# Nanobody mutations against a bacterial HTH cro/C1-type protein

The target is a bacterial HTH cro/C1-type domain-containing protein.

Target sequence: MSAKNPKCIEFGMTVRVIREGLGFSQEAFADRAQVHRTYIGGIERGERNPTLTMIHRLAGALGVPPGRLFEPDDGFGVEKVR

Starting nanobody (VHH), numbered sequentially along the chain: DVQLVESGGGLVQAGGSLRLSCAASGFTFSDYWMYWGRQAPGKGREWVSGIIPDGSLRAYASSVKGRFTISRDNAKNTLYLQMNNLKPEDTALYYCVKPKSIDYGGGFEDDEYYYWGQGTQVTVSS

Co-folded model of the target and the binder:
């Protein structure tokens, strides 16, 4: 699908790189966020436009403040969360 | 067979620059996110930078942001990392990294989910 929303693509990339850097599989992340893995896949590929409450759940599952999910150009310092 | 061949490493003084290249083959390069990872002596593998399939969005670890630039040339099946203002802590074996699947992924260090190249050594002297 070539008509994806650019904001969803940016958000998805940010979620994906944070998840990868923390060492979570998509399945482990989905379990922590209490959603299906396919929903996480769709988020990361920019195919879904999550609600405000879902954004907070995703951030919580990653152990970051929600604002961190909107900083794709600032990068993400990777620290393992225990 | 997926092949990822890194080049461009070397010995450089602090403050110097290097440009790494990764020649990719055995898959449709333009379909995949691509990454650079690194492994310093005595440390685990570290996520350094990533780039989406069409090259329009890039991400960086905070330790390299502003100094490193990832890019890709989909016509040449090549991934690049321009490394400027190098520091001794950048000393590592640098790897070109490809996810095994477009559809699912794992943690970055997990060889079950990612192909890692052979690596190219970057050594930064003070």
């Amino acid at each position: 699908m070539s008509a994806k929303n650019p904001k969803c693509i940016e958000f998805g990339m940010t979620v994906r790189v944070i998840r990868e850097g923390l060492g979570f599989s998509q399945e482990a992340f989905a379990d922590r966020a209490q959603v299906h893995r396919t929903y996480i896949g769709g988020i990361e590929r920019g195919e879904r436009n999550p609600t405000l409450t879902m954004i907070h759940r995703l951030a919580g599952a990653l152990g970051v403040p929600p604002g961190r999910l909107f900083e794709p150009d600032d990068g993400f310092g990777v620290e393992k969360v225990r | 067979d997926v092949q990822l061949v890194e080049s461009g490493g070397g010995l450089v003084q602090a403050g110097g620059s290097l440009r790494l290249s990764c020649a990719a083959s055995g898959f449709t390069f333009s379909d995949y996110w691509m990454y650079w990872g690194r492994q310093a002596p005595g440390k685990g593998r570290e996520w350094v930078s990533g780039i989406i399939p069409d090259g329009s969005l890039r991400a960086y670890a905070s330790s390299v942001k502003g100094r490193f630039t990832i890019s890709r040339d989909n016509a040449k099946n090549t991934l690049y990392l321009q490394m400027n203002n190098l520091k001794p802590e950048d000393t590592a074996l640098y790897y070109c990294v490809k996810p095994k699947s477009i559809d699912y992924g794992g943690g970055f260090e997990d060889d079950e989910y990612y192909y890692w190249g052979q690596g190219t050594q970057v050594t930064v002297s003070s």

All structures and effects described here come from computation, and none was measured experimentally.

## 1. G105V

G105V is computed to be unfavorable. In the parent, CDR3 Gly105 hydrogen-bonds through its backbone to target Gln26, while the valine variant has no reliable binding pose. A branched side chain may obstruct this close backbone approach.

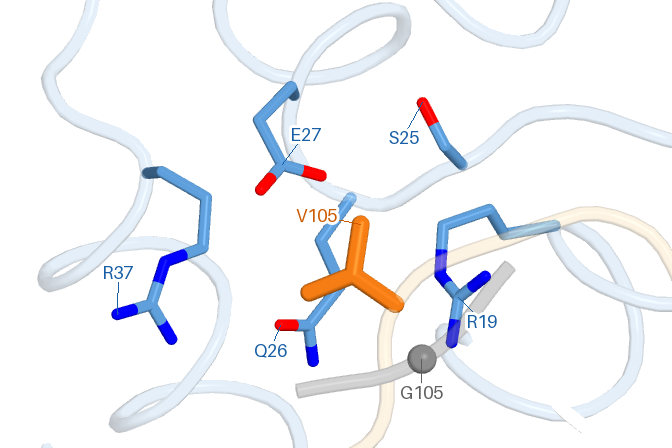
G105V on the parent's pose, with the old residue gray, the new one orange and target residues, including Arg19, Gln26 and Arg37, blue. These views use one predicted model apiece and draw its polar contacts as dashes; the discussion ignores those that don't recur across predictions.

## 2. Y113T

Y113T, also in CDR3, is computed to be unfavorable. Binder Tyr113 only grazes target Ser25 and Glu27, yet the threonine variant cannot be placed with confidence. Such light contacts do not explain the loss.

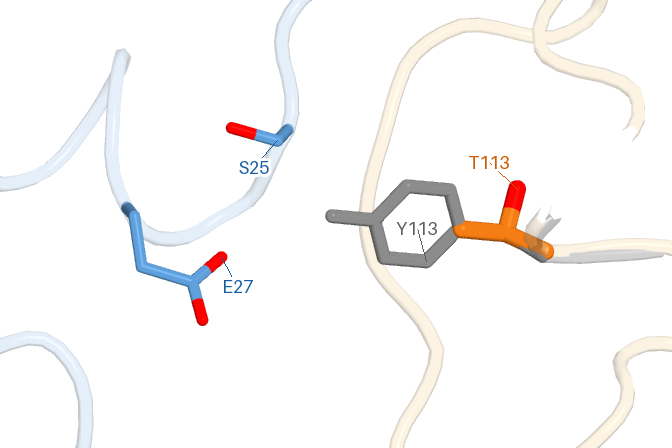
Y113T on the parent's pose, beside target Ser25 and Glu27.

## 3. I102L

The computed effect of I102L is unfavorable. CDR3 Ile102 makes marginal contact with target Arg45, and its isomer leucine leaves the complex uncertain. The cause may lie in the loop's own shape.

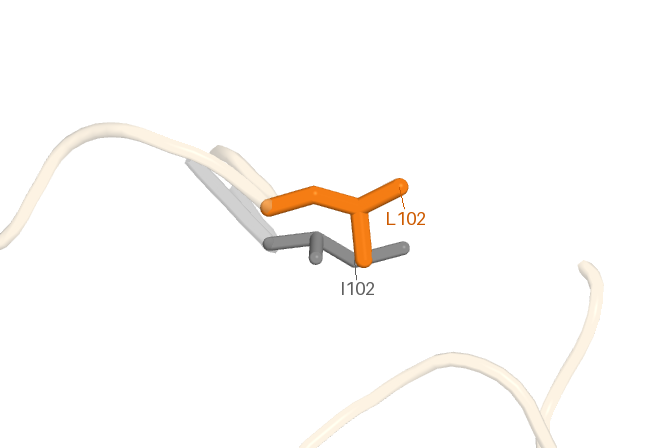
I102L, with no target residue near enough to be drawn.

## 4. Y104N

Y104N is computed to be favorable, and the variant becomes the parent. CDR3 Tyr104 only brushes target Gln26 and Arg37, whereas asparagine packs against Arg37. A compact polar side chain may fit better beside the charged arginine. Elsewhere, binder Lys65 gains a salt bridge to target Asp73, and binder Gly105 loses one of its hydrogen bonds to target Gln26.

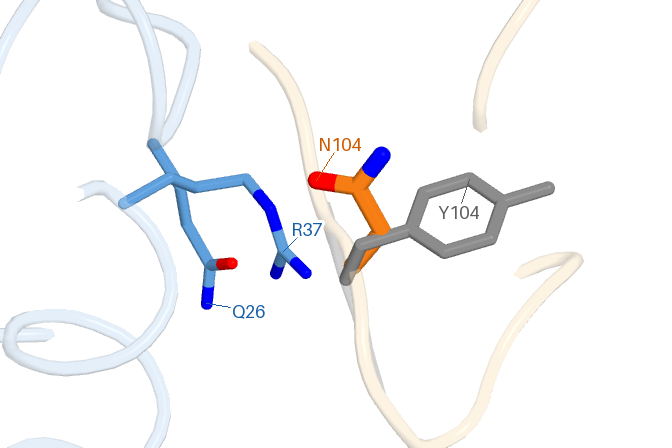
Y104N with target Gln26 and Arg37.

## 5. Y35V/G55D/Y114S

Together, Y35V/G55D/Y114S are computed to be strongly unfavorable, and no dependable pose remains. In the parent, CDR1 Tyr35 hydrogen-bonds to target Arg16 and Glu20, CDR3 Tyr114 also bonds to Glu20, and CDR2 Gly55 skims target Val81. Removing both long tyrosines plausibly strips Glu20 of its side-chain partners, although no mutation is isolated here.

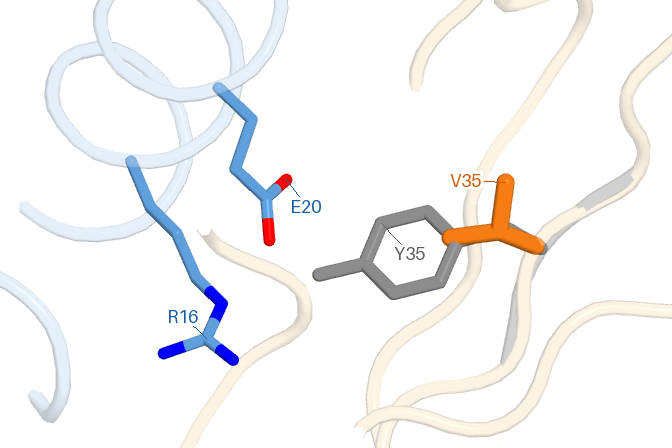
Y35V on the parent's pose, with target Arg16 and Glu20.

## 6. F108H

F108H is computed to be highly unfavorable. CDR3 Phe108 packs against target Glu20 and shares a backbone hydrogen bond with it, but the histidine variant has no credible placement. Histidine offers the same backbone groups, so its smaller, more polar ring is the likely problem.

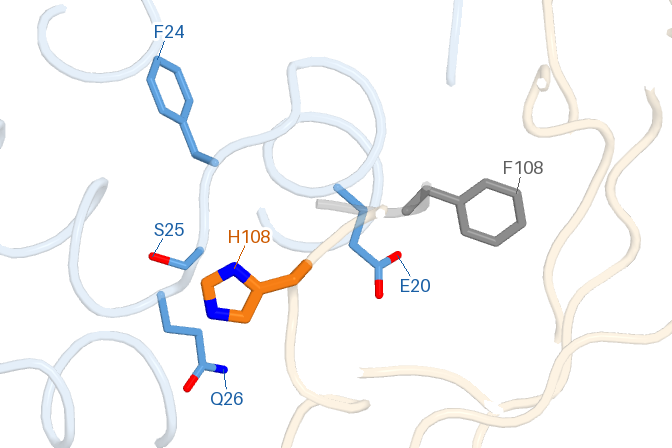
F108H on the parent's pose, near target Glu20, Phe24 and Gln26.

## 7. S56M/P99Q/D103W

The triple mutation S56M/P99Q/D103W is computed to be strongly unfavorable. In the parent, CDR2 Ser56 pairs its backbone with target Val81, and CDR3 Pro99 lightly touches target Arg16. Binder Asp103 makes a backbone hydrogen bond to target Arg37 and a salt bridge to target Arg45.

The variant's pose is unresolved. Tryptophan cannot keep the salt bridge, and losing proline may loosen the loop, but these effects cannot be separated.

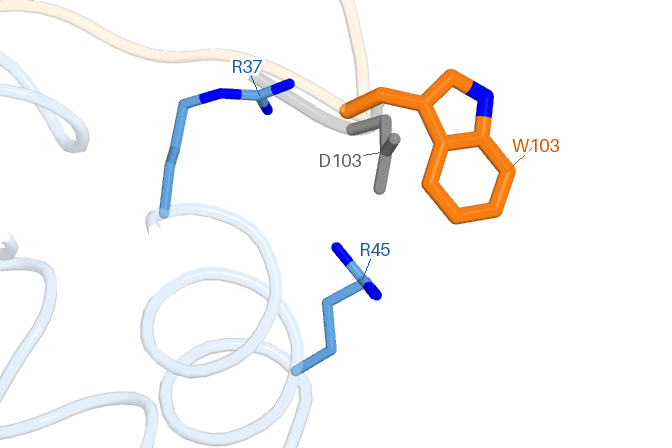
D103W with target Arg37 and Arg45.

## 8. G105H

G105H has a strongly unfavorable computed effect. The backbone pairing of binder Gly105 with target Gln26 gives way to an uncertain complex. Since valine and histidine both fail, this CDR3 position may need glycine's small size or its unusual backbone angles.

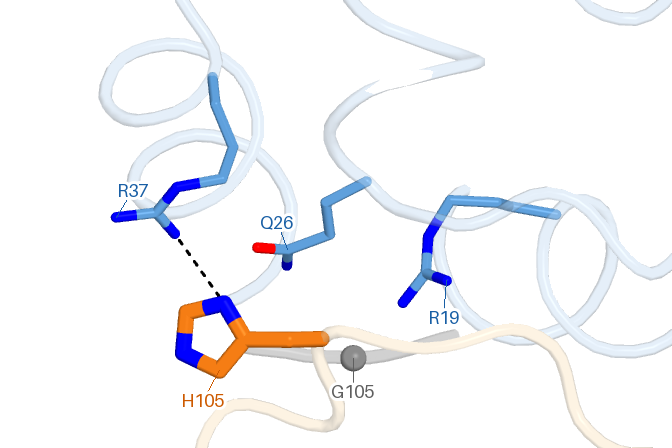
G105H near target Arg19, Gln26 and Arg37.

## 9. N104V

N104V is computed to be very unfavorable. Binder Asn104 rests against target Arg37, and valine leaves no trustworthy pose. Being smaller than tyrosine is therefore not enough. Asparagine's polarity, or its tolerance of tight turns, may be what suits this spot.

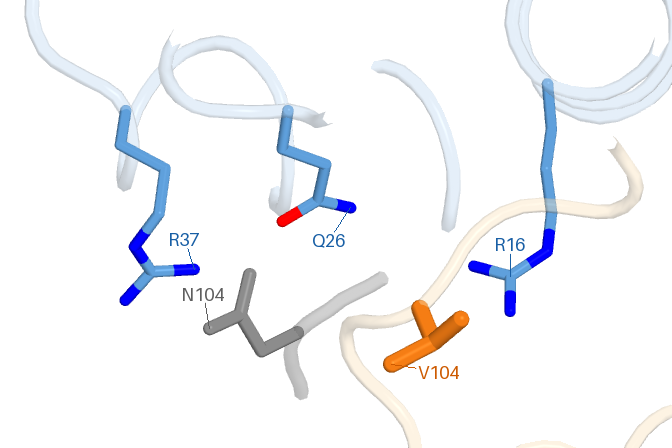
N104V on the parent's pose, with target Arg16, Gln26 and Arg37.

## 10. Y114V

On its own, Y114V is computed to be strongly unfavorable. Binder Tyr114 hydrogen-bonds to target Glu20, and the valine variant is not convincingly docked. Valine has neither the reach nor the hydroxyl to serve a carboxylate, which fits the result of variant 5.

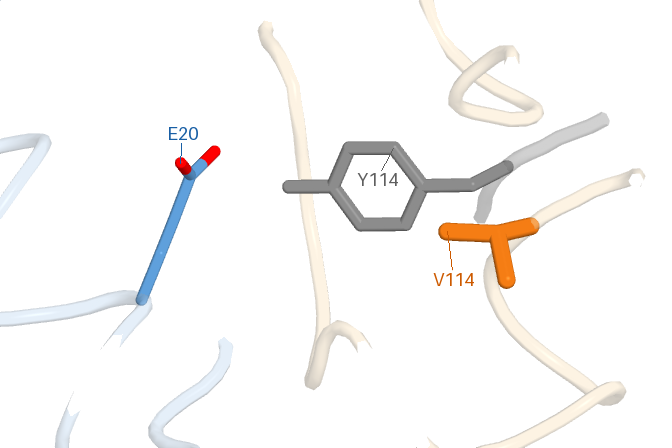
Y114V with target Glu20.

## 11. L57Y

L57Y is computed to be favorable and is carried forward with Y104N. CDR2 Leu57 packs against target Ile9, Glu10 and Met13 on a helix, and against Val78 and Lys80 on a strand. Tyrosine keeps Ile9, Glu10 and Lys80, adds Glu79, and gives up Met13 and Val78.

A broad ring with a polar tip may suit this mix of hydrophobic and charged neighbors. The gain comes despite loss of the salt bridge between binder Lys65 and target Asp73.

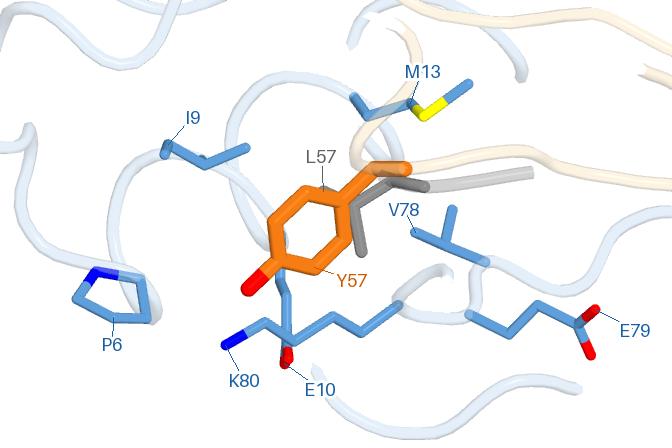
L57Y among target Ile9, Glu10, Met13, Val78, Glu79 and Lys80.

## 12. I102W

I102W is computed to be highly unfavorable, with no well-defined complex. The faint contact of binder Ile102 with target Arg45 again explains little. With both leucine and tryptophan failing, isoleucine's particular shape may help organize CDR3.

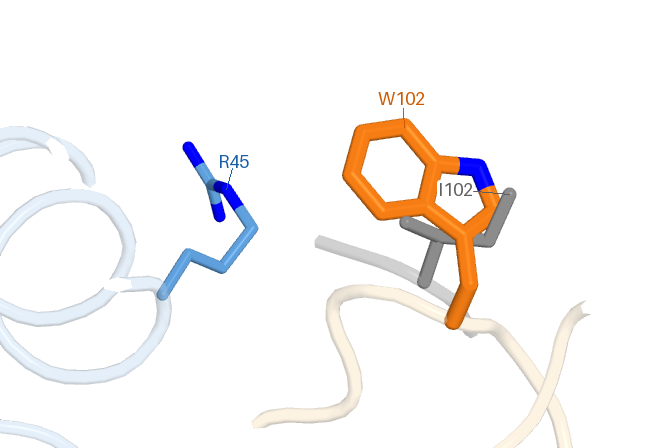
I102W with target Arg45.

## 13. G50D

The computed effect of G50D is strongly unfavorable. CDR2 Gly50 makes only slight contact with target Met13, and the aspartate variant has no reliable pose. A negative charge is probably costly against this hydrophobic patch, with the acidic target Glu20 also nearby.

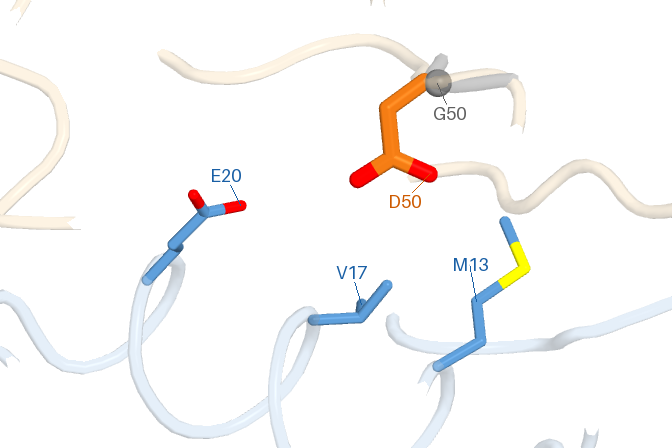
G50D near target Met13, Val17 and Glu20.

## 14. R58A

R58A is computed to be roughly neutral, so the parent is retained. CDR2 Arg58 packs against target Glu79 and Val81, and forms both a salt bridge and a backbone hydrogen bond with Glu79. Alanine keeps only the backbone bond, and binder Tyr113 also loses its packing on target Ser25. The backbone pairing appears to matter more here than the salt bridge.

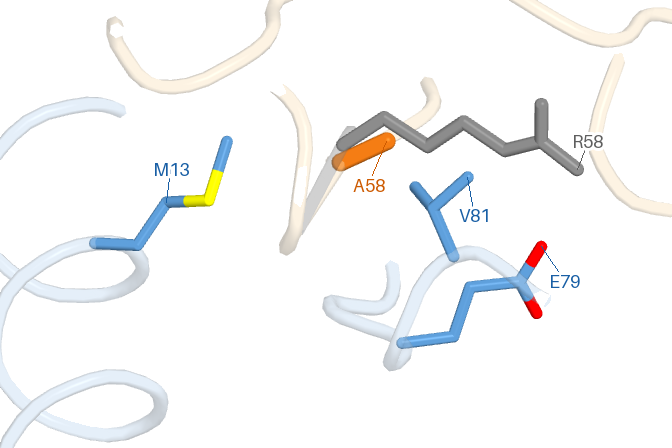
R58A with target Met13, Glu79 and Val81.

## 15. W33Y/S56Y/G105S

W33Y/S56Y/G105S is computed to be very unfavorable. In the parent, CDR1 Trp33 packs against target Met13 and Arg16, while binder Ser56 and Gly105 pair their backbones with target Val81 and Gln26, respectively. The variant cannot be positioned reliably. Earlier results make the loss of Gly105 a suspect, but the other two mutations may contribute.

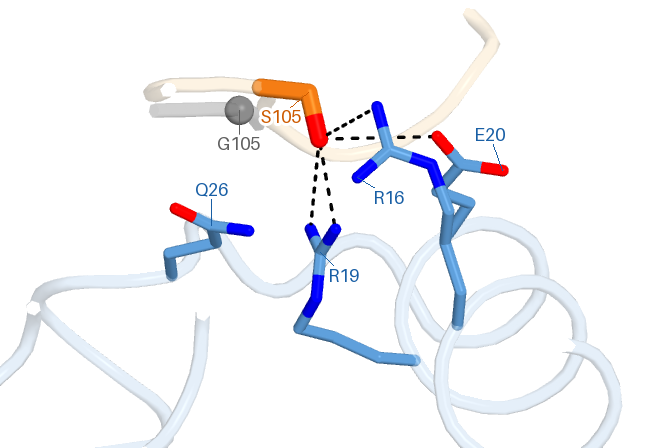
G105S near target Arg16, Arg19, Glu20 and Gln26.

## 16. G107H

G107H is computed to be strongly unfavorable. CDR3 Gly107 shares a backbone hydrogen bond with target Phe24, whereas histidine packs against target Gly23 instead. Binder Asp103 and Asn104 lose their contacts with target Arg37, and binder Phe108 stops packing against target Glu20. The added bulk seems to displace much of the loop, and a new contact between binder Lys65 and target Gly77 does not compensate.

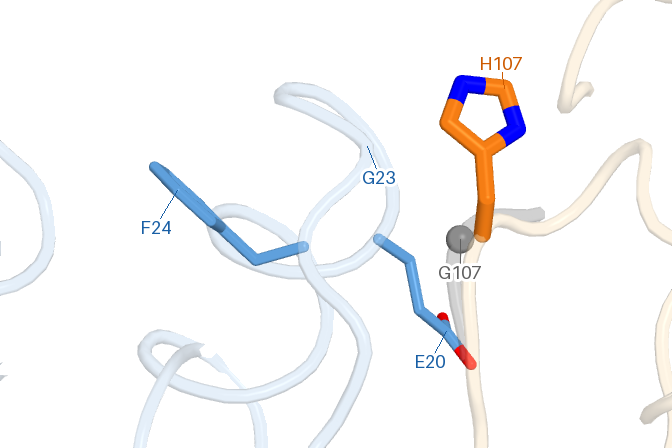
G107H with target Glu20, Gly23 and Phe24.

## 17. Y35K/Y57A/Y113K

In combination, Y35K/Y57A/Y113K are computed to be highly unfavorable and yield no credible pose. Three binder tyrosines go at once: Tyr35 bonds to target Arg16 and Glu20, Tyr57 lies against target Ile9, Glu10, Glu79 and Lys80, and Tyr113 packs on target Ser25. Losing so much aromatic surface is a plausible cause, though no single mutation can be blamed.

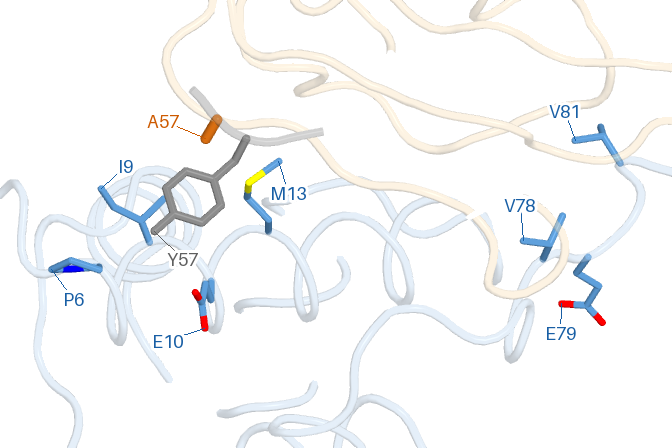
Y57A near target Ile9, Glu10, Met13 and Glu79.

## 18. I52F

I52F is computed to be strongly unfavorable. CDR2 Ile52 packs against target Met13, while phenylalanine contacts target Ile9 instead, one helical turn away. The ring may be too large for the space beside Met13, so hydrophobicity alone does not seem sufficient.

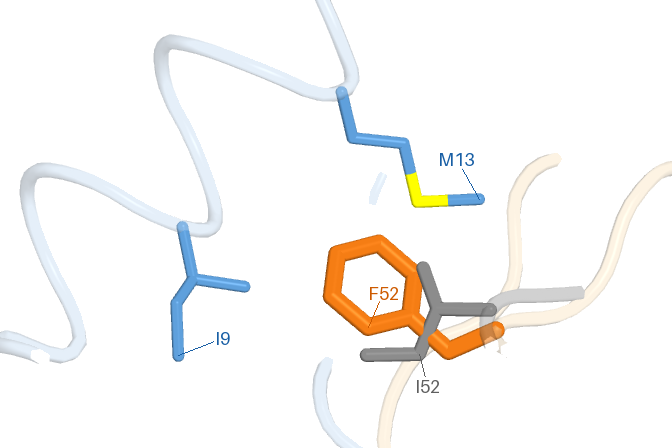
I52F with target Ile9 and Met13.

## 19. G50L/S56K/R58A

G50L/S56K/R58A is computed to be favorable, and all three CDR2 mutations are kept. Binder Leu50 packs against target Met13, which glycine hardly reached. Binder Lys56 and Ala58 preserve the backbone bonds to target Val81 and Glu79, although the Arg58 side-chain contacts disappear. Binder Tyr57 gains packing on target Met13, binder Gly105 regains its second bond to target Gln26, and binder Tyr114 loses packing on target Glu20.

R58A alone is about neutral, which points to G50L, S56K or the combination. Hydrophobic filling beside Met13 is a reasonable inference, consistent with the failure of aspartate at binder position 50, but it is not tested separately.

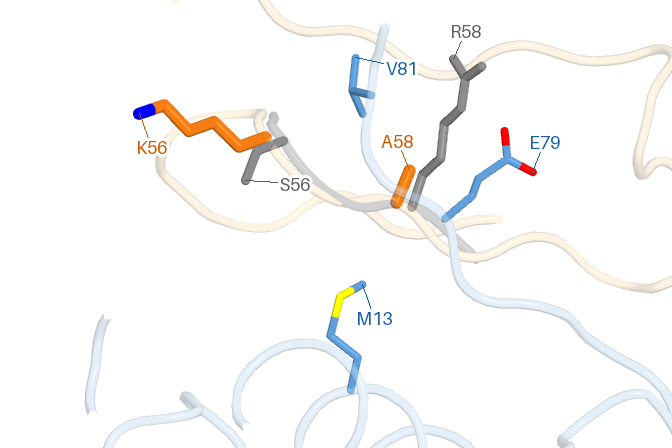
R58A and S56K with target Met13, Glu79 and Val81.

## Final design

The best design carries G50L/S56K/L57Y/R58A/Y104N. It is computed to be far more favorable than the starting nanobody, and its predicted interface has moderate confidence.

Final sequence: DVQLVESGGGLVQAGGSLRLSCAASGFTFSDYWMYWGRQAPGKGREWVSLIIPDGKYAAYASSVKGRFTISRDNAKNTLYLQMNNLKPEDTALYYCVKPKSIDNGGGFEDDEYYYWGQGTQVTVSS

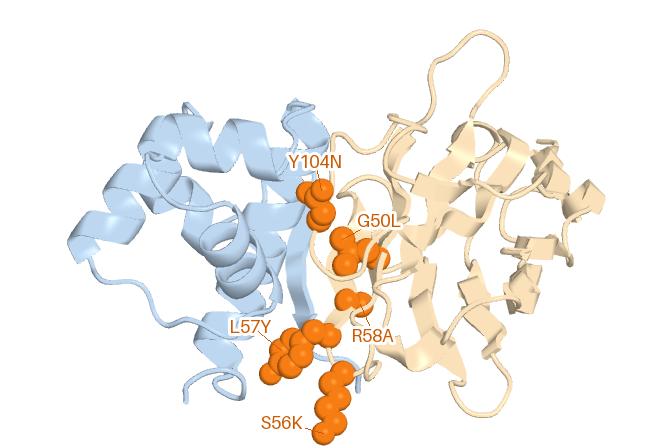
The final complex, with the target pale blue, the binder pale orange and side chains that differ from the start as orange spheres.

## What the target wants from a binder

The predictions favor well-fitted hydrophobic cover for target Met13, supplied by binder Trp33, Leu50, Ile52 and Tyr57, with framework Trp47 against target Val17 and Phe76. Tyrosine at binder position 57 reaches from the target's helix to its strand. Target Glu20 is served by long hydrogen-bond donors, binder Tyr35 and Tyr114, with Tyr35 also engaging target Arg16.

Near the target's C terminus, binder positions 56, 58, 60 and 62 pair their backbones with target Val81, Glu79, Gly77 and Gly75, respectively. Side-chain identity appears less critical at 56 and 58. In CDR3, the models favor glycines at 105 and 107 for close backbone contact, asparagine at 104 against target Arg37, and keeping Ile102, Phe108 and Tyr113.

The predictions argue against an acid at binder position 50, a bulky ring at 52, side chains at 105 or 107, and shortening Tyr114. They also suggest caution with lightly contacting CDR3 residues, where even a conservative mutation can be costly.